# A nanobody against a FeoA-like domain

A proline stood near the N-terminus of the target, its rigid, nonpolar ring set in a strand just before a short helix. The target was a ferrous iron transporter FeoA-like domain-containing protein from Planctomycetota, and the binder was a nanobody, numbered here sequentially along its chain. All structures and verdicts on binding came from prediction, with nothing measured.

Target sequence: MENIVPMELMAAGEVGHVVQVDGSPEVVHRLAEMGLREQVRVMMVQPGRPCIVAVGDHRLSLRMDDEAEILVALTVIP

Starting nanobody: EVQLVESGGGLVQAGGSLRLSCAASGFIDNIQLTTWYRQAPGKEREWVAAITRRGRLYYADSVKGRFTISRDNSKNTVYLQMNSLKPEDTAVYYCNVAKRLPGGNLRQYWGQGTQVTVSS

At the outset, the binder's Leu33, Thr52 and Tyr58 lay against that proline, the target's Pro6. Binder Arg56 and Arg100 formed salt bridges with target Glu69 and Glu14, respectively. Each mutant was compared with its parent, the best design up to that point.

## Tyrosine at 32, glutamine at 100

With tyrosine in place of Gln32 in CDR1 and glutamine in place of Arg100 in CDR3, the mutant ranked worse. Gln32 had only grazed the target's Leu9, whereas Arg100 had hydrogen-bonded to the Leu9 backbone and paired with Glu14. Neutral glutamine could not keep that salt bridge, but no reliable pose emerged, and the two swaps could not be separated.

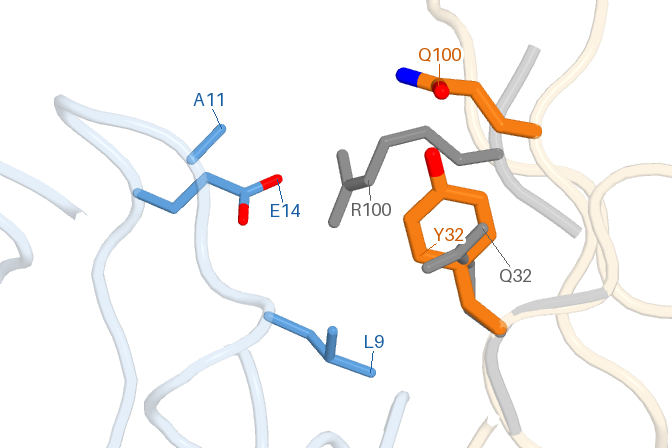
Tyrosine and glutamine in place of Gln32 and Arg100, laid onto the parent's pose near Leu9, Ala11 and Glu14, with old side chains gray, new ones orange and target residues blue. Throughout, dashed lines are the polar contacts of just the one model drawn; the description keeps to bonds found in a majority of the models.

## Histidine at 100

Histidine in place of Arg100 was computed to be unfavorable. The pose was again uncertain. Shorter and mostly uncharged, histidine was probably a poor substitute for arginine's link to the target's Glu14.

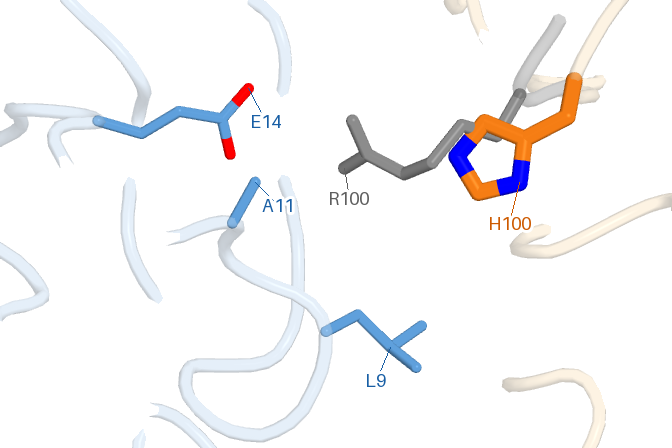
Histidine in place of Arg100, laid onto the parent's pose beside target Leu9, Ala11 and Glu14.

## Alanine at 33

Alanine in place of Leu33, in CDR1, came out behind in the prediction. The leucine had packed against the target's Pro6, and a lone methyl group presumably left that ring poorly covered, though the mutant could not be placed with confidence.

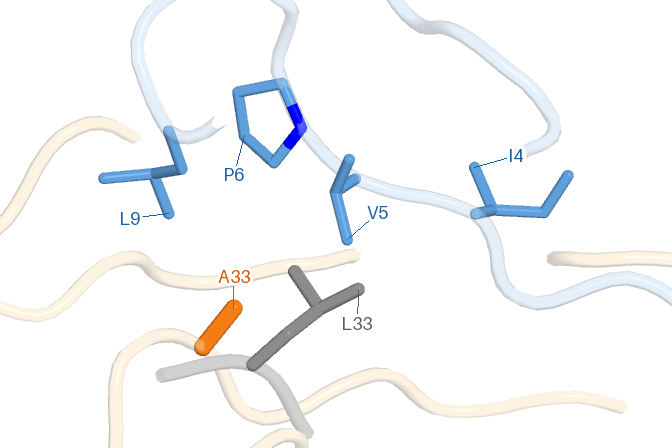
Alanine in place of Leu33, with target Ile4, Val5, Pro6 and Leu9.

## Glycine at 100

The mutant with glycine in place of Arg100 was predicted to bind more weakly. It too lacked a dependable pose. Glycine offered no side chain to the target's Leu9 backbone or Glu14, and may also have loosened CDR3.

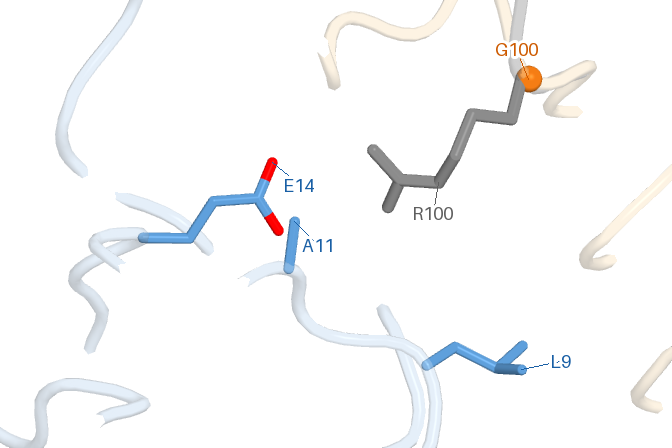
Glycine in place of Arg100, laid onto the parent's pose near target Leu9, Ala11 and Glu14.

## Histidine at 108

Histidine in place of Gln108, in CDR3, ranked better. The glutamine had both packed against the target's Asn3 and hydrogen-bonded to it; histidine showed only the packing. The nanobody also shifted, bringing its Gln32 against the target's Leu9. The gain may have come from the flat ring's fit or from this new seating. The mutant became the parent.

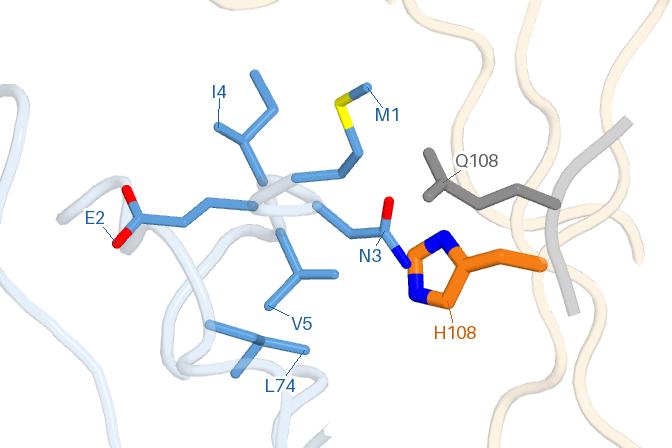
Histidine in place of Gln108, with target Met1 through Val5 and Leu74.

## Leucine at 58, tyrosine at 106

Leucine in place of Tyr58 in CDR2, together with tyrosine in place of Leu106 in CDR3, came out behind in the prediction. Tyr58 had hydrogen-bonded to the target's Glu69 and packed on it and Leu71. Leucine kept Leu71 and met Val19 and Gln20, but gave up Glu69. Tyr106 added the target's Met10 to the existing Leu9 contact.

The pose moved, separating binder Thr35 from target Ile4 and binder Trp47 from target Leu71. The new contacts apparently did not repay the losses, though neither swap could be singled out.

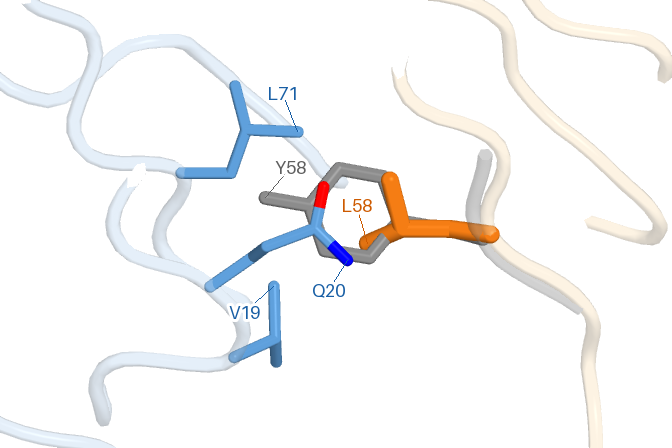
Leucine in place of Tyr58 near target Val19, Gln20 and Leu71, with the parent laid onto the new pose.

## Histidine at 35

Histidine in place of Thr35, in CDR1, was computed to be strongly unfavorable. The small threonine had rested against the target's Ile4. No trustworthy pose was found for the mutant, but a plausible reading was that the larger, polar ring did not fit there.

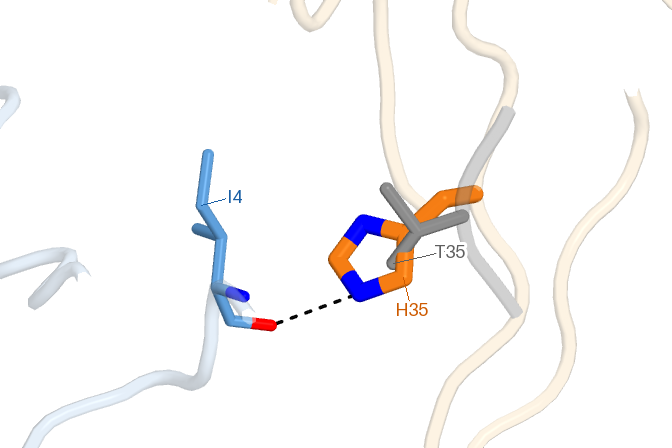
Histidine in place of Thr35, beside target Ile4.

## Tryptophan at 58

With tryptophan in place of Tyr58, the nanobody was predicted to bind more tightly. The hydrogen bond to the target's Glu69 disappeared, but the indole kept the packing on Glu69 and Leu71 and extended it to Gln20, Asp22 and Ile70. Broad coverage of these strands seemed to be worth more than the hydroxyl; even polar residues offer carbon atoms for a ring to lie on. The swap was carried forward.

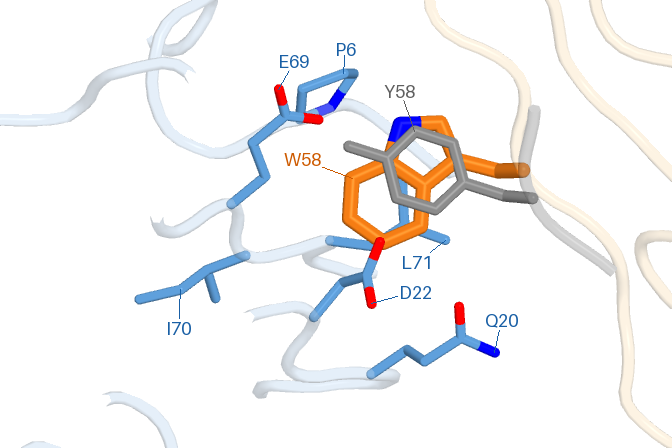
Tryptophan in place of Tyr58, with target Pro6, Gln20, Asp22, Glu69, Ile70 and Leu71.

## Threonine at 33

Threonine in place of Leu33 ranked worse. In this parent, leucine packed on the target's Val5 and Pro6, while threonine merely brushed Pro6 and Leu9. Binder Arg56 gained packing on target Asp22, evidently too little to compensate. Like alanine, threonine appeared too short for this nonpolar patch.

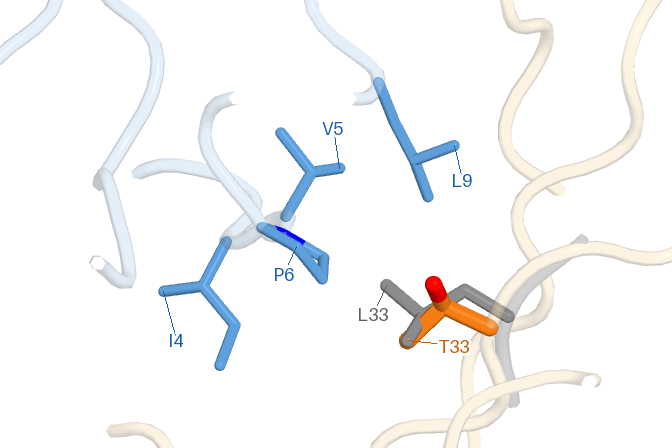
Threonine in place of Leu33, with target Ile4, Val5, Pro6 and Leu9.

## Methionine at 52

Methionine in place of Thr52, in CDR2, left the ranking about the same. Threonine by now scarcely reached the target's Pro6, whereas methionine packed on Pro6, Glu8 and Leu9, and binder Arg54 gained a salt bridge to target Glu69. The contacts did not explain the absence of a gain. Thr52 stayed.

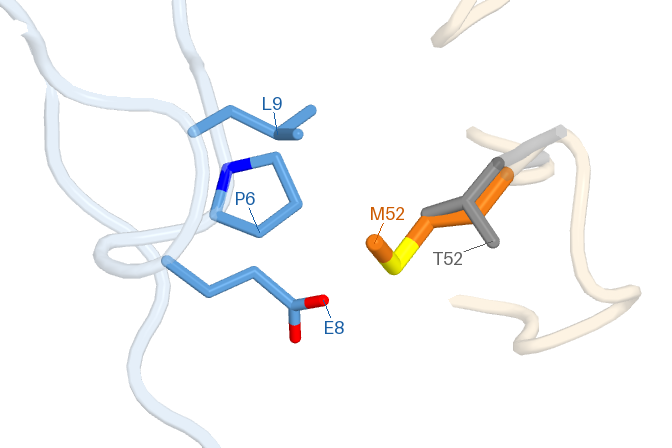
Methionine in place of Thr52, with target Pro6, Glu8 and Leu9.

## Lysine at 58, tyrosine at 108

Lysine in place of Trp58, combined with tyrosine in place of His108, came out far behind in the prediction. Lysine touched the target's Ile4 and Leu71 and hydrogen-bonded to Gln20, but lost the indole's hold on Asp22, Glu69 and Ile70. His108, which in this parent both packed on and hydrogen-bonded to the target's Asn3, gave way to a ring that only skimmed Leu9.

The pose shifted, breaking a hydrogen bond from framework Tyr37 to the target's Ile4 backbone. Either swap, or both, could have been responsible.

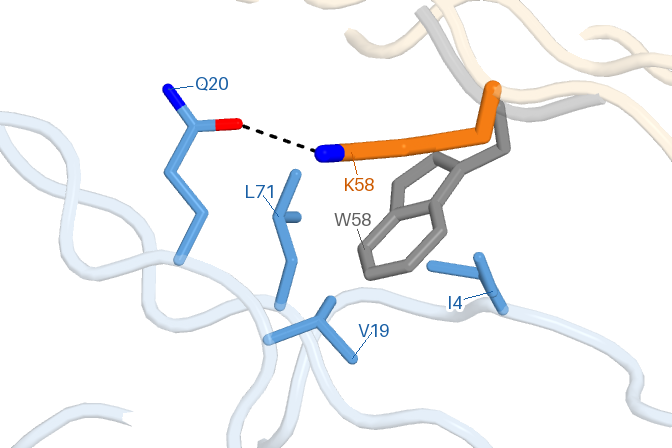
Lysine in place of Trp58 near target Ile4, Val19, Gln20 and Leu71, with the parent laid onto the new pose.

## Isoleucine at 106, glutamine at 108

The mutant with isoleucine in place of Leu106 and glutamine in place of His108 ranked far worse. The original residues had engaged the target's Leu9 and Asn3, respectively, and the new pose was too uncertain to read. Glutamine had already trailed histidine at 108, and isoleucine's branch near the backbone may have added to the cost.

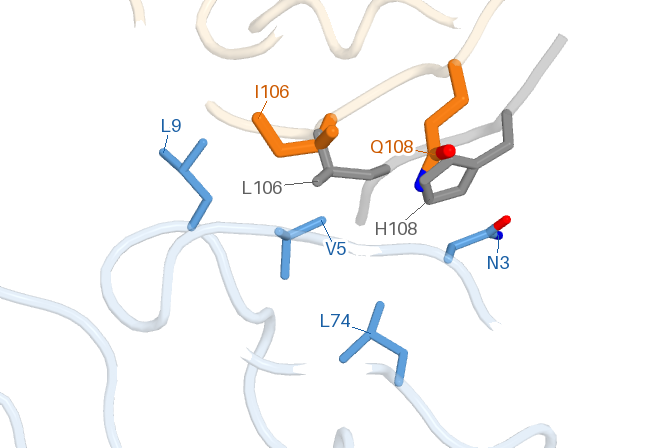
Isoleucine and glutamine in place of Leu106 and His108, with target Asn3, Val5, Leu9 and Leu74.

## Lysine at 56, tyrosine at 105

Lysine in place of Arg56 in CDR2, along with tyrosine in place of Asn105 in CDR3, was computed to be favorable. Lysine preserved arginine's salt bridges to the target's Asp22 and Glu69. Where asparagine had hardly met the target's Ala11, tyrosine packed on Ala11 and Glu14 and hydrogen-bonded to the Ala12 backbone. The new contacts pointed toward tyrosine, but neither swap was tried alone. Both entered the parent.

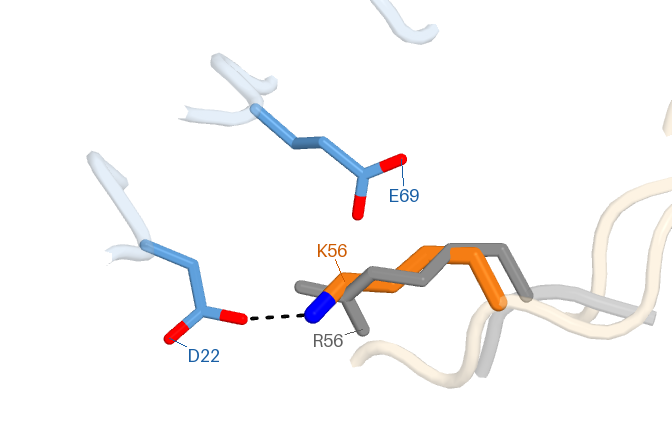
Lysine in place of Arg56, with target Asp22 and Glu69.

## Phenylalanine at 32

Weaker binding was predicted with phenylalanine in place of Gln32. Both side chains packed on the target's Leu9, and binder Arg54 even gained a salt bridge to target Asp66, so the contacts left the decline unexplained.

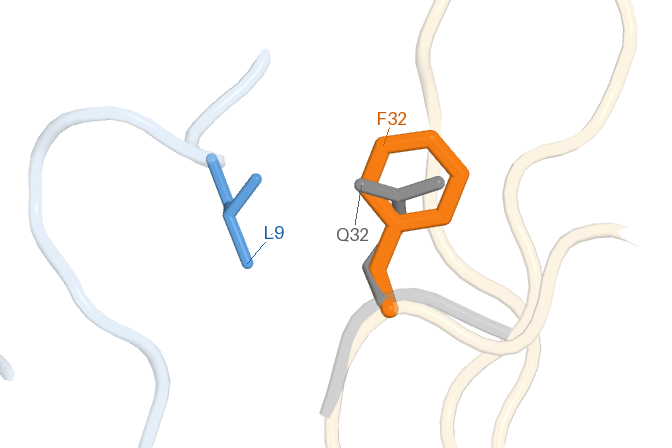
Phenylalanine in place of Gln32, beside target Leu9.

## Serine at 33, phenylalanine at 59

Serine in place of Leu33, paired with phenylalanine in place of Tyr59 in CDR2, ranked worse. Serine lost the target's Val5 and Pro6 and retained only a glancing contact with Leu9. Position 59 kept its hydrogen bond to the target's Gln20, which ran through the binder's backbone. Given the earlier results with small residues at 33, serine was the likelier cause.

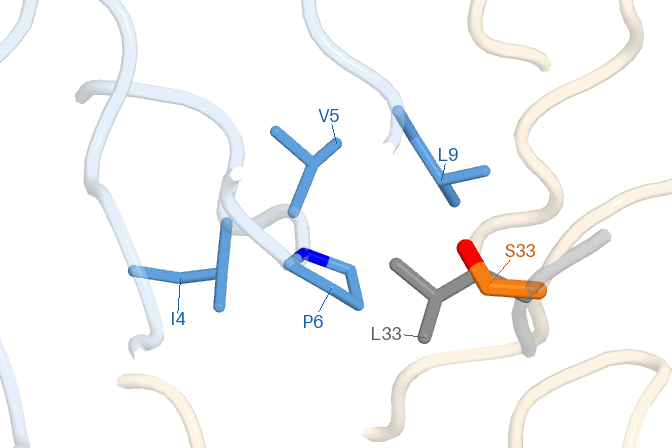
Serine in place of Leu33, with target Ile4, Val5, Pro6 and Leu9.

## Glutamate at 106

Glutamate in place of Leu106 was predicted to bind much more weakly. It still lay against the target's Leu9, but brought a negative charge close to Glu14. Repulsion, along with the cost of holding a carboxylate against a nonpolar side chain, probably accounted for the drop.

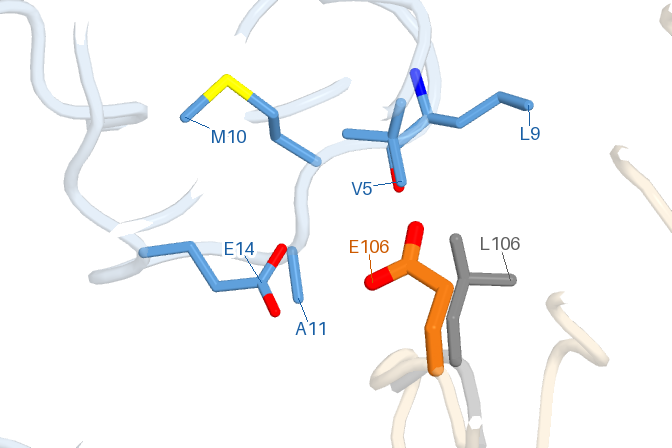
Glutamate in place of Leu106, with target Val5, Leu9, Met10, Ala11 and Glu14.

## Glutamine at 100

Glutamine in place of Arg100 came out about level in the prediction. In this parent the arginine no longer paired with the target's Glu14 and only grazed Leu9; glutamine made no lasting contact. Swaps here had been costly while the salt bridge existed, so the position's value seemed to depend on the rest of the interface. The parent was retained.

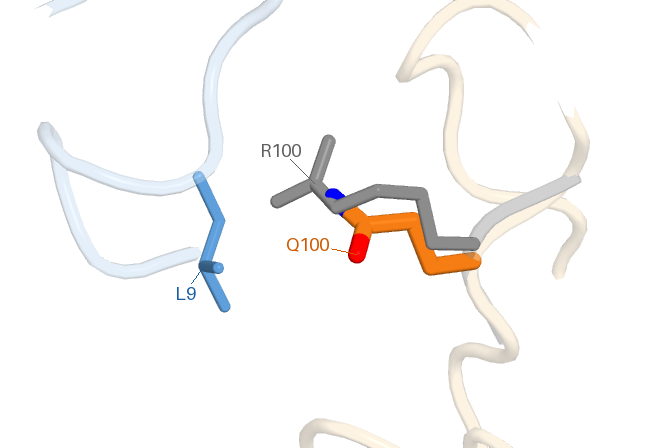
Glutamine in place of Arg100, near target Leu9.

## Phenylalanine at 59, lysine at 100

Phenylalanine in place of Tyr59 and lysine in place of Arg100 were together computed to be roughly neutral. The backbone hydrogen bond from position 59 to the target's Gln20 persisted, and lysine brushed Leu9 as lightly as arginine had. Neither side chain appeared to contribute much, and neither swap was kept.

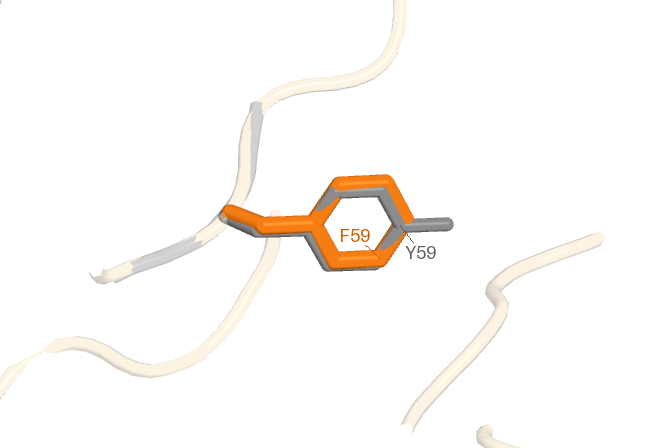
Phenylalanine in place of Tyr59, with no target residue near enough to be drawn.

## What the predictions favored

The best design carried Lys56, Trp58, Tyr105 and His108. It ranked far better than the starting nanobody, and its interface was predicted with confidence.

Final nanobody: EVQLVESGGGLVQAGGSLRLSCAASGFIDNIQLTTWYRQAPGKEREWVAAITRRGKLWYADSVKGRFTISRDNSKNTVYLQMNSLKPEDTAVYYCNVAKRLPGGYLRHYWGQGTQVTVSS

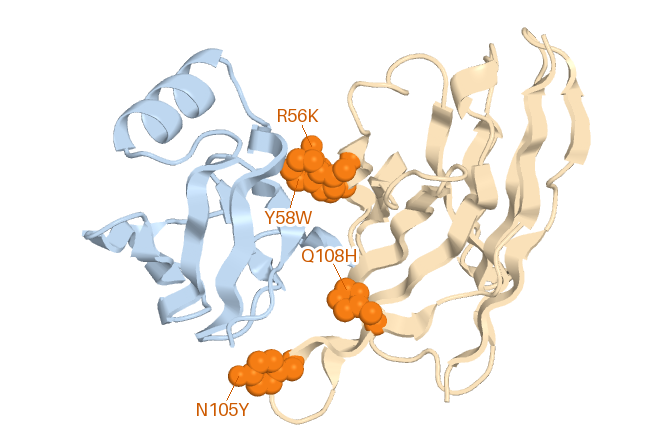
The final complex, with the target pale blue, the nanobody pale orange and the side chains that differed from the start as orange spheres.

Along the target's N-terminal strand and helix, the predictions favored close-fitting side chains on the binder: histidine at 108 against Asn3, a small threonine at 35 against Ile4, leucine at 33 over Val5 and Pro6, and leucine at 106 with glutamine at 32 against Leu9. Framework Tyr37 hydrogen-bonded to the Ile4 backbone, and Trp47 covered Ile4, Gln20 and Leu71.

On the neighboring strands, they favored a broad aromatic ring at 58, spanning the target's Gln20, Asp22 and Glu69 through Leu71. Positive charges at binder positions 54 and 56 complemented the acidic Glu8, Asp22 and Glu69. Tyrosine at 105, though favored only in combination with Lys56, covered the target's loop at Ala11 and Ala12.

The predictions counseled against shrinking position 33, placing histidine at 35 or phenylalanine at 32, and above all against putting an acid at 106, beside the target's Glu14. Arginine at 100 appeared worth protecting only while it reached that same glutamate.